User: The target is a polymerase nucleotidyl transferase domain-containing protein from the Bacteroidota/Chlorobiota group.

Target sequence: MKNTLGKIIDYAARIADPEEIILFGSMSTGKANLFSDVDLLIVSDNPAIKKDVAARIRSFSRELSLKSDVLIYSRLEIESETQKPNSFIVAIIKSGKIVYKGY

Starting minibinder: HLDLKEVREAFKKAFEEFKKTGNPVKIEKLVVNVGLALGSNEAFDELMELFFEFMKKVEENPNISEEELDKLFEEFLEKVMKVIKEEQERQANQ

The two are predicted to dock like this:
Amino acid sequence: MKNTLGKIIDYAARIADPEEIILFGSMSTGKANLFSDVDLLIVSDNPAIKKDVAARIRSFSRELSLKSDVLIYSRLEIESETQKPNSFIVAIIKSGKIVYKGY
Amino acid sequence: HLDLKEVREAFKKAFEEFKKTGNPVKIEKLVVNVGLALGSNEAFDELMELFFEFMKKVEENPNISEEELDKLFEEFLEKVMKVIKEEQERQANQ
């Protein structure tokens, strides 16, 4: 049986053609939680279809019984976040796990 | 620090769900969440490899008895617990 997370990552890579996909925990406080949702940060420079692509990935993950939220950021948006104090996106990049790299 | 007793209990519950449904997604979610909580790329990758090895053994033996399936899971779980214990000890000695 192929693992569920791998199916979701493969799907996201196909429809978003991203530079990276980063896993992170769905956390409101930053503490580790065994029961948190497992969410995706998709790094992509194609913002024109962000809302549609994210919704499609969320629907696919729900169908597979692994509910995930999806964030899509461009490199420029990430750079903008690095200039802010206490950016949630910067925290994801520092502590999350890269699970896909495009070329 | 992860509470080893809590982790073990969570994995056993997810395994019972896997036995009932045939879907290992709750075991997988725990592996991912443990790996993210440890904060080590090496530990995360090792935990995922353990999960893949467990699933491969189950998939290669579609007629596996429940007794042998339980045994495979306990072997997997002990390896997971070892990764957690060793990584938390390493971090405590930083």
């Amino acid at each position: 049986m192929k693992n569920t997370l791998g199916k979701i990552i493969d799907y996201a890579a196909r429809i978003a053609d991203p530079e990276e996909i980063i896993l992170f925990g769905s956390m409101s406080t930053g503490k580790a939680n065994l029961f948190s949702d497992v969410d995706l940060l998709i790094v992509s420079d194609n913002p024109a279809i962000k809302k549609d692509v994210a919704a499609r990935i969320r629907s696919f993950s729900r169908e597979l019984s692994l509910k995930s939220d999806v964030l899509i950021y461009s490199r420029l948006e990430i750079e903008s976040e690095t200039q802010k104090p206490n950016s949630f996106i910067v925290a994801i990049i520092k502590s999350g796990k890269i699970v896909y790299k495009g070329y | 620090h992860l509470d080893l007793k809590e982790v073990r209990e969570a994995f056993k519950k997810a395994f019972e769900e896997f036995k009932k449904t045939g879907n290992p997604v709750k075991i997988e979610k725990l592996v991912v969440n443990v790996g993210l909580a440890l904060g080590s790329n090496e530990a995360f990758d090792e935990l995922m490899e353990l999960f893949f090895e467990f699933m491969k053994k189950v998939e290669e033996n579609p007629n596996i008895s429940e007794e042998e399936l339980d045994k495979l899971f306990e072997e997997f779980l002990e390896k997971v617990m070892k990764v957690i214990k060793e990584e938390q000890e390493r971090q405590a000695n930083q």

Model: All structures and binding effects here come from computation, not from measurement.

User: What does F52I do? In the binder's third helix, F52 rests against target N3.

Model: It is predicted to be beneficial, and this mutant becomes the running best. I52 only grazes N3, so the contacts do not explain the gain. Possibly a bulky aromatic ring is awkward beside this small polar residue.

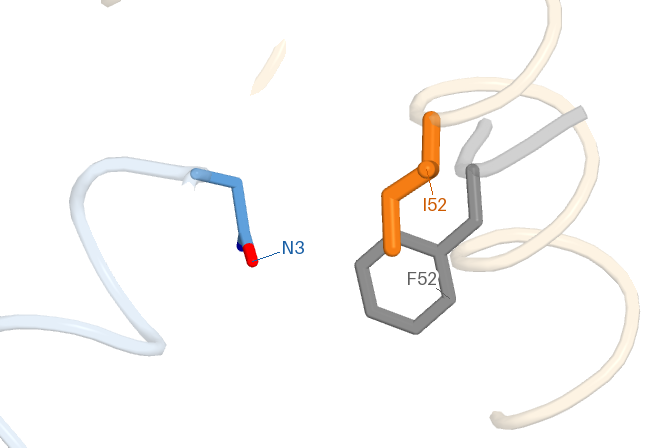
F52I beside target N3, with the old side chain in gray, the new one in orange and the target's residues in blue. Dashes in these pictures mark polar contacts in a single prediction; only those that persist from model to model count as bonds in the text.

User: With I52 in place, what about L36H? This helix 2 leucine lies against target L23 and F24.

Model: The predicted loss is large, so L36 stays. Histidine still meets both residues, but binder V32 loses contact with target L23. A polar ring is probably a poor partner for this hydrophobic stretch of strand.

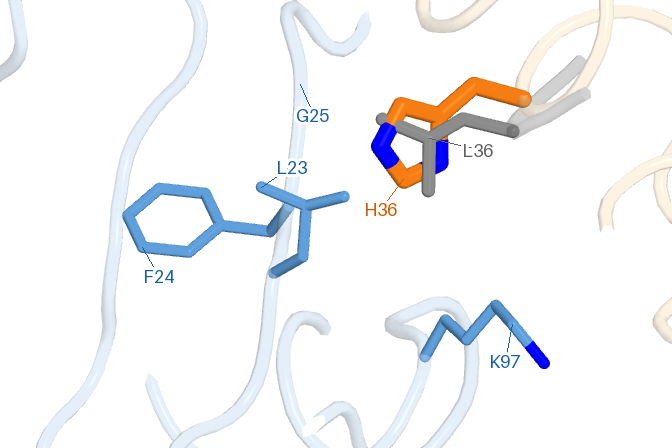
L36H with target L23, F24, G25 and K97.

User: One helical turn away, binder V32 touches target L23 and V38. How does V32I fare?

Model: It brings a predicted gain and joins F52I in the running best. I32 keeps the contact with V38 and meets target L5 in place of L23, while binder E28 gains a hydrogen bond to target T4. The extra carbon likely fills this hydrophobic spot more snugly.

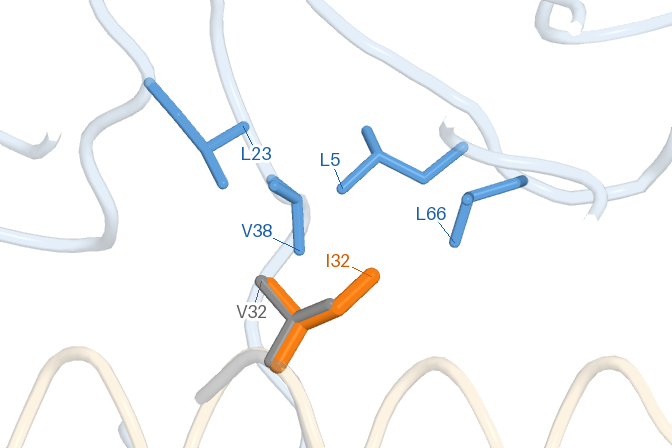
V32I among target L5, L23, V38 and L66.

User: Binder I52 now just brushes target M1 and N3. What happens with I52D?

Model: This mutation is predicted to be neutral, and I52 is retained. D52 forms a hydrogen bond to N3 and binder F51 settles against the same residue, but binder E28 loses its own hydrogen bond to N3. The changes may simply cancel.

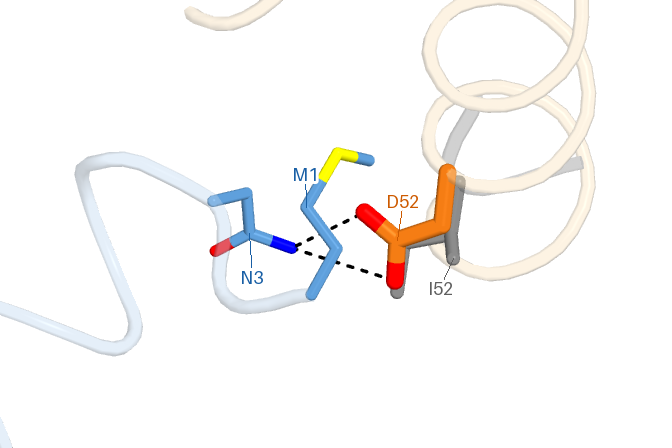
I52D near target M1 and N3.

User: And I52V, which shortens that same lightly touching side chain?

Model: Predicted binding is essentially unchanged, as is the running best. V52 sits against target N3. Since isoleucine, aspartate and valine perform alike, the earlier gain probably comes from removing phenylalanine more than from any particular replacement.

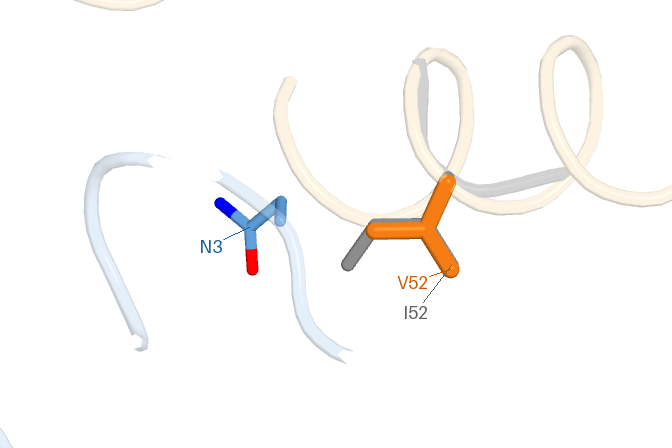
I52V next to target N3.

User: Also in helix 3, D45 forms a salt bridge with target K97. What is the effect of D45L?

Model: It is predicted to be deleterious, so D45 remains. Leucine finds no lasting contact with the target. Binder N41 picks up a hydrogen bond to K97, but that apparently cannot make up for the missing charge pair.

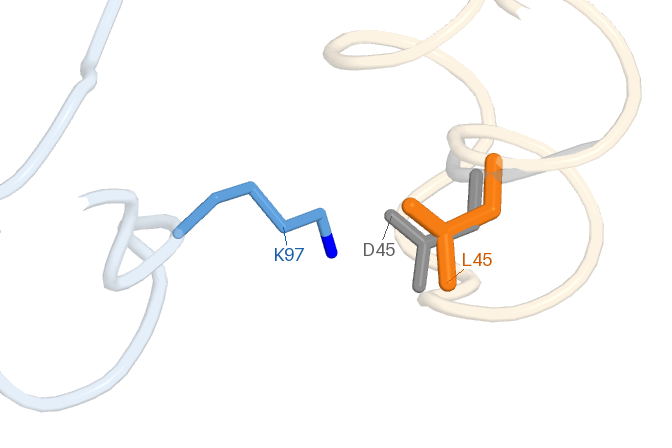
D45L and target K97.

User: K29, in helix 2, pairs with target D37, hydrogen-bonds to the backbone of target F35 and touches target L66. How does K29V compare?

Model: There is no clear predicted gain or loss, and K29 is kept. V29 holds only the L66 contact, and binder V7 comes away from target L34. The lysine's polar interactions may barely repay the cost of immobilizing it and stripping away its water. Salt bridges need not be equally valuable.

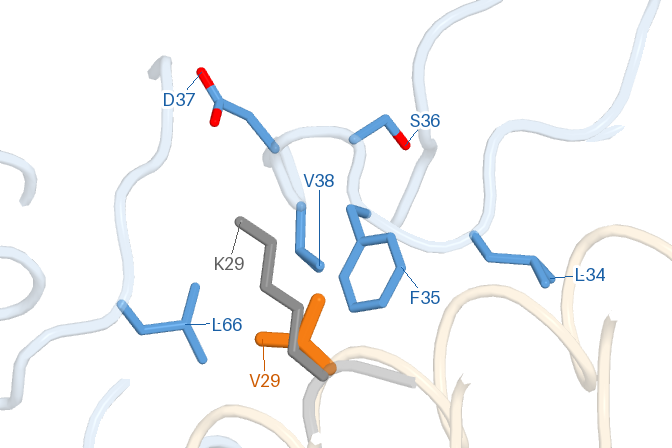
K29V with target F35, D37, L66 and nearby residues.

User: Binder I32 nestles against target L5 and V38. What if the mutation is I32Y?

Model: A large loss is predicted, leaving I32 in the running best. Tyrosine touches both residues, reaches target L66 and hydrogen-bonds to the L5 backbone, so the contacts alone do not account for the result. The site probably suits a compact aliphatic group and accommodates a big ring with a polar tip only at a cost.

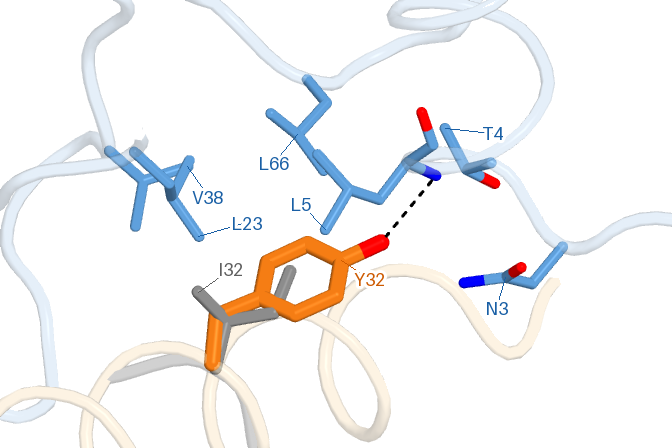
I32Y amid target residues including L5, V38 and L66.

User: What about E28H? In helix 2, E28 lies against target N3 and T4, hydrogen-bonding to both and to the backbone of T4 and L5.

Model: That is predicted to be strongly deleterious, and E28 stays. The mutant cannot be placed reliably on the target, so its contacts are unknown. A carboxylate is well suited to accepting hydrogen bonds from backbone NH groups near the start of a helix, and histidine likely cannot reproduce that anchor.

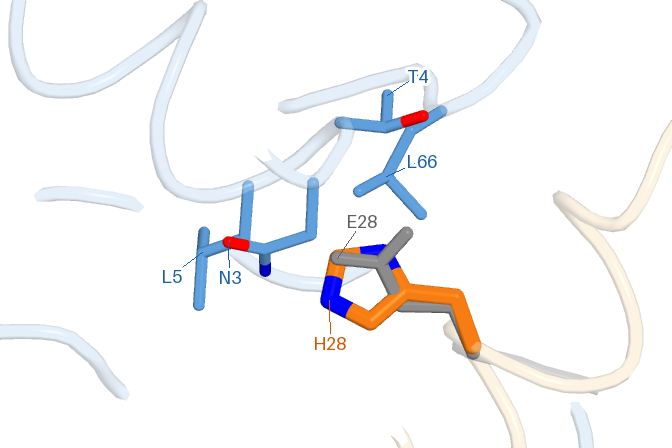
E28H overlaid on the earlier design's pose, with target N3, T4, L5 and L66.

User: N41, in helix 3, makes only glancing contact with target K97. What does N41D give?

Model: The prediction is neutral, so the mutation is not carried forward. D41 does form a salt bridge with K97. With binder D45 already paired to that lysine, a second acid may have little to add.

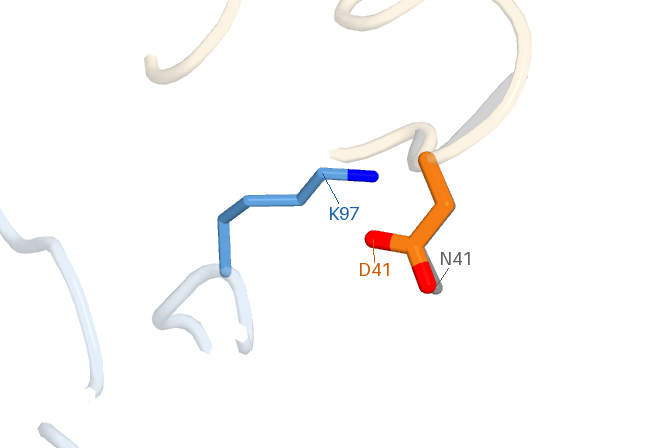
N41D beside target K97.

User: Farther along that helix, E59 leans on target M1. How does E59L do?

Model: It makes little difference to predicted binding, and E59 remains. Leucine only skims M1, so a more hydrophobic side chain seems to find no useful packing at the target's N-terminus.

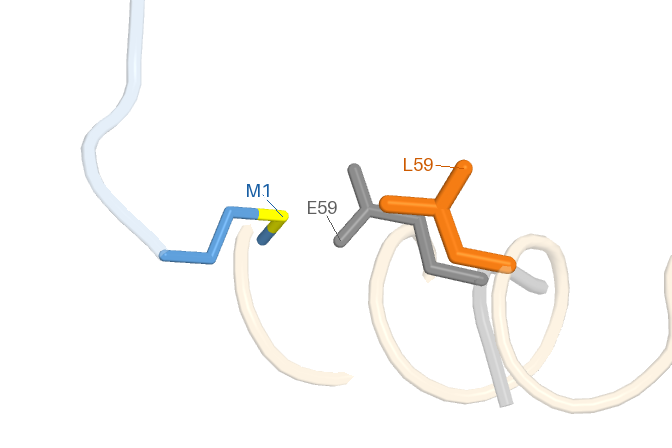
E59L near target M1.

User: In helix 1, K13 has no consistent contact with the target. What comes of K13E?

Model: The charge reversal is predicted to be neutral and is not adopted. E13 lightly touches target F35, and binder K29 gains packing against that residue too. Position 13 is probably too peripheral for its charge to matter much.

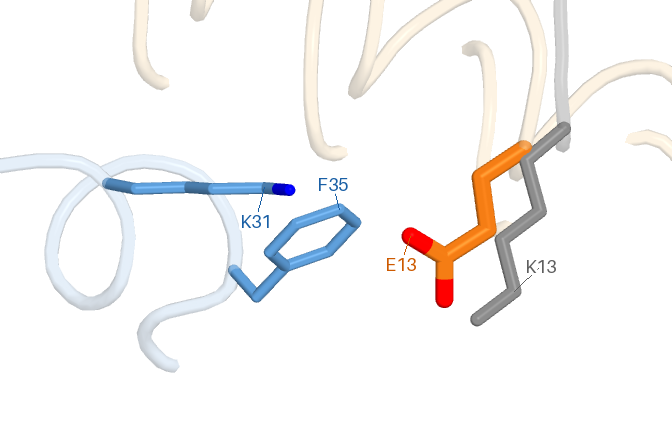
K13E with target K31 and F35.

User: Returning to binder E59 and its contact with target M1, what about E59A?

Model: This mutant is predicted to bind about as well as the running best, which stands. Alanine hardly reaches M1. Similar results for glutamate, leucine and alanine suggest that this contact contributes little.

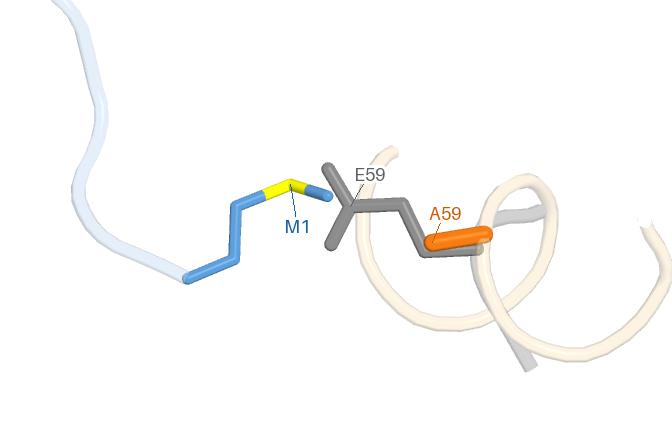
E59A next to target M1.

User: V25, in helix 2, sits against target T4, S65 and L66. What does V25R do?

Model: The result is a predicted loss, so V25 is kept. Arginine retains those neighbors and adds a hydrogen bond to T4, but binder E28 loses its packing with target N3, as does binder V7 with target L34. The long, charged side chain may nudge the binder out of its preferred seat.

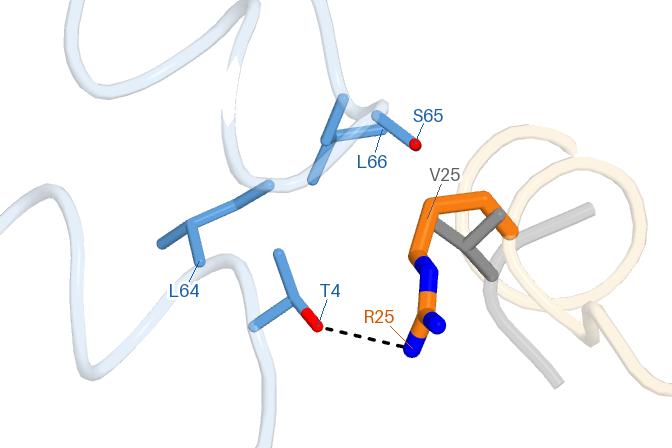
V25R among target T4, L64, S65 and L66.

User: And V25E, putting the opposite charge against those same target residues?

Model: It too is predicted to be deleterious, and valine stays. E25 touches only target S65. Binder I32 gains contact with target L23, but binder E28 loses its hydrogen bond to target T4, and V7 again leaves target L34. With both charges disfavored, the site appears to prefer a small nonpolar side chain.

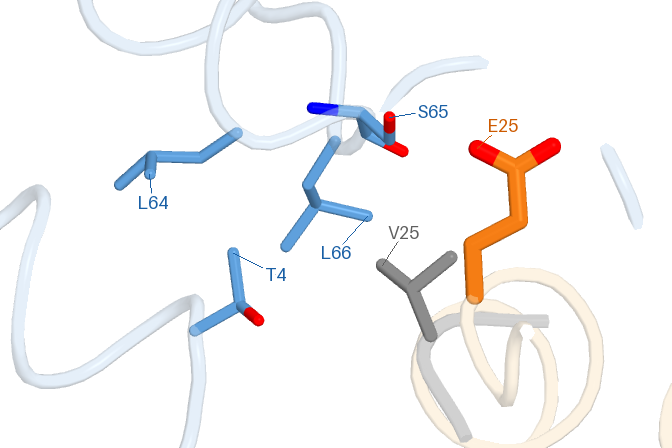
V25E with target T4, L64, S65 and L66.

User: E6, in helix 1, lies along target K31 and L34. How does E6W turn out?

Model: No real change in binding is predicted, so E6 remains. Tryptophan contacts target F35 instead, and binder V7 loses touch with L34. This looks like an even exchange of contacts at the edge of the interface.

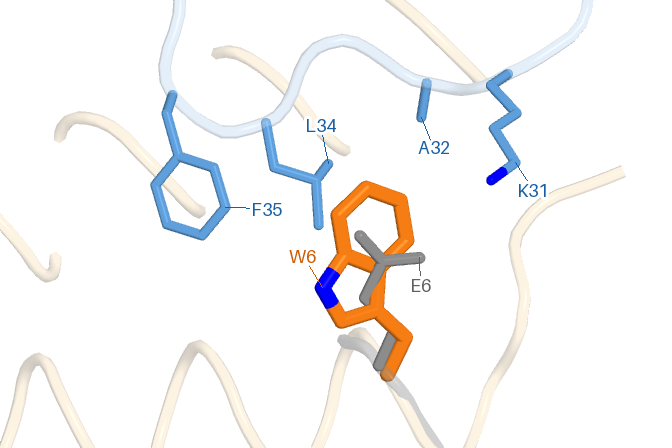
E6W near target K31, A32, L34 and F35.

User: Binder N33, in helix 2, touches the target's own N33 and L34, and hydrogen-bonds to the backbone of target N33, L34 and S36. What about N33F?

Model: It carries a large predicted loss and is set aside. F33 gives up all those interactions and meets only target M27. Binder V7 and A10 also lose their contacts with target L34 and F35, respectively. The rigid ring probably fits poorly here and displaces helix 1 from the target.

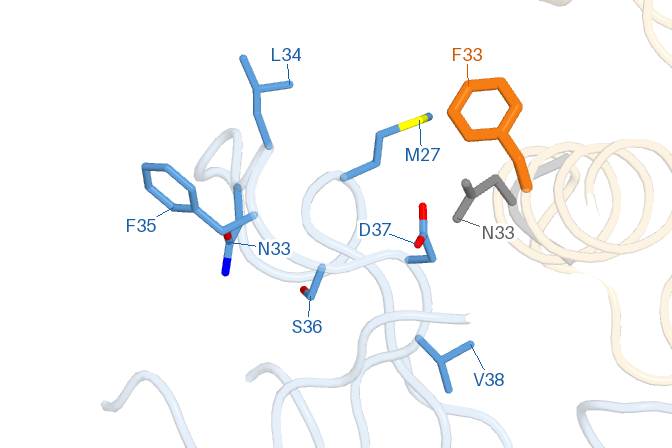
N33F with target M27 and the stretch from N33 to V38.

User: Back at binder N41, which just grazes target K97, what is the effect of N41Q?

Model: The mutation is predicted to be deleterious, so N41 stays. Q41 lies against K97 and hydrogen-bonds to the backbone of target I98. Its surroundings rearrange: binder L36 trades target L23 for K97, binder I32 picks up L23, and the backbone of binder G39 hydrogen-bonds to K97. The salt bridge from binder D45 to K97 disappears, which may be the decisive cost, as with D45L.

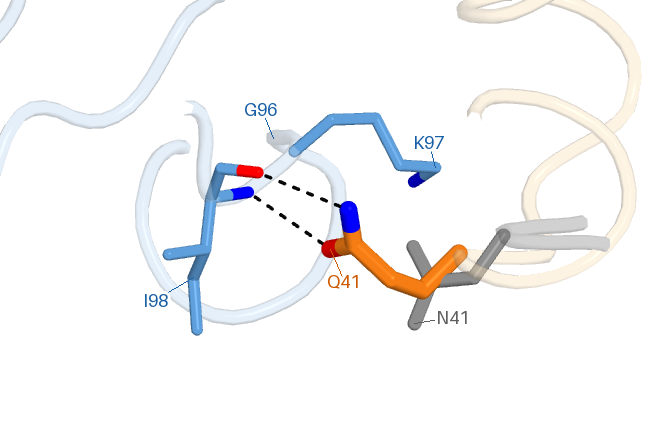
N41Q beside target G96, K97 and I98.

User: What happens with N33M, replacing the binder asparagine that bonds to the target backbone around L34 and S36?

Model: It is predicted to be neutral, and the running best keeps N33. Methionine loses the hydrogen bonds but fits against target G25, L34, S36 and V38, while binder L30 loses contact with target F35. A flexible chain can apparently substitute packing for hydrogen bonding where the stiff phenylalanine ring cannot.

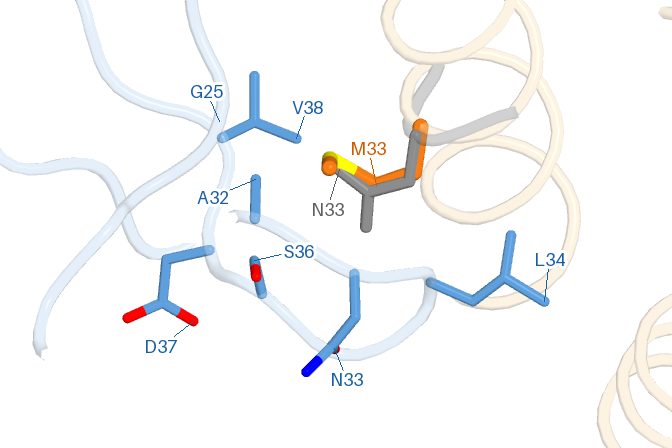
N33M among target residues including G25, L34, S36 and V38.

User: Which design is best overall, and what does this target want from a binder?

Model: The best design carries F52I and V32I. It shows a large predicted gain over the start, and its interface is modelled with confidence.

Final sequence: HLDLKEVREAFKKAFEEFKKTGNPVKIEKLVINVGLALGSNEAFDELMELFIEFMKKVEENPNISEEELDKLFEEFLEKVMKVIKEEQERQANQ

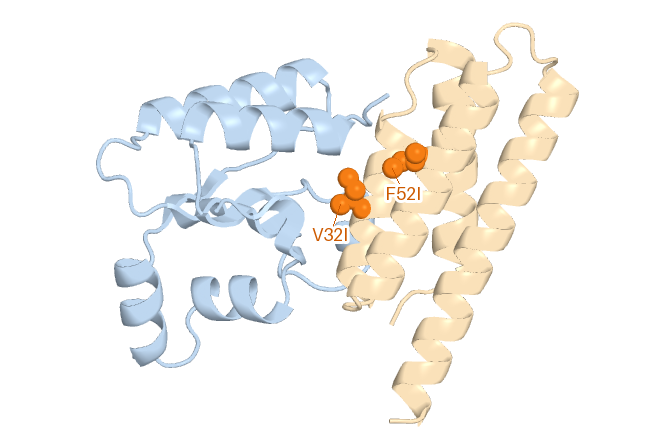
The whole final complex, with the target in pale blue, the binder in pale orange and the mutated side chains I32 and I52 as orange spheres.

The predictions favor an interface built on binder helix 2. Its polar anchor is E28, hydrogen-bonded to target N3, T4 and the L5 backbone. Around it they favor aliphatic side chains of modest size: V25 against target T4, S65 and L66, I32 against target L5 and V38, and L36 against target L23 and F24. Binder position 33 accepts either asparagine for backbone hydrogen bonds or methionine for flexible packing. In helix 3, they favor keeping D45 paired with target K97 and placing something smaller than phenylalanine at 52.

Binder positions 6, 13, 29 and 59 tolerate the substitutions tried, and 41 tolerates aspartate. The predictions argue against a charged residue at 25, histidine at 28 or 36, tyrosine at 32, phenylalanine at 33, and mutations that break the D45 salt bridge, even when they bring new contacts of their own.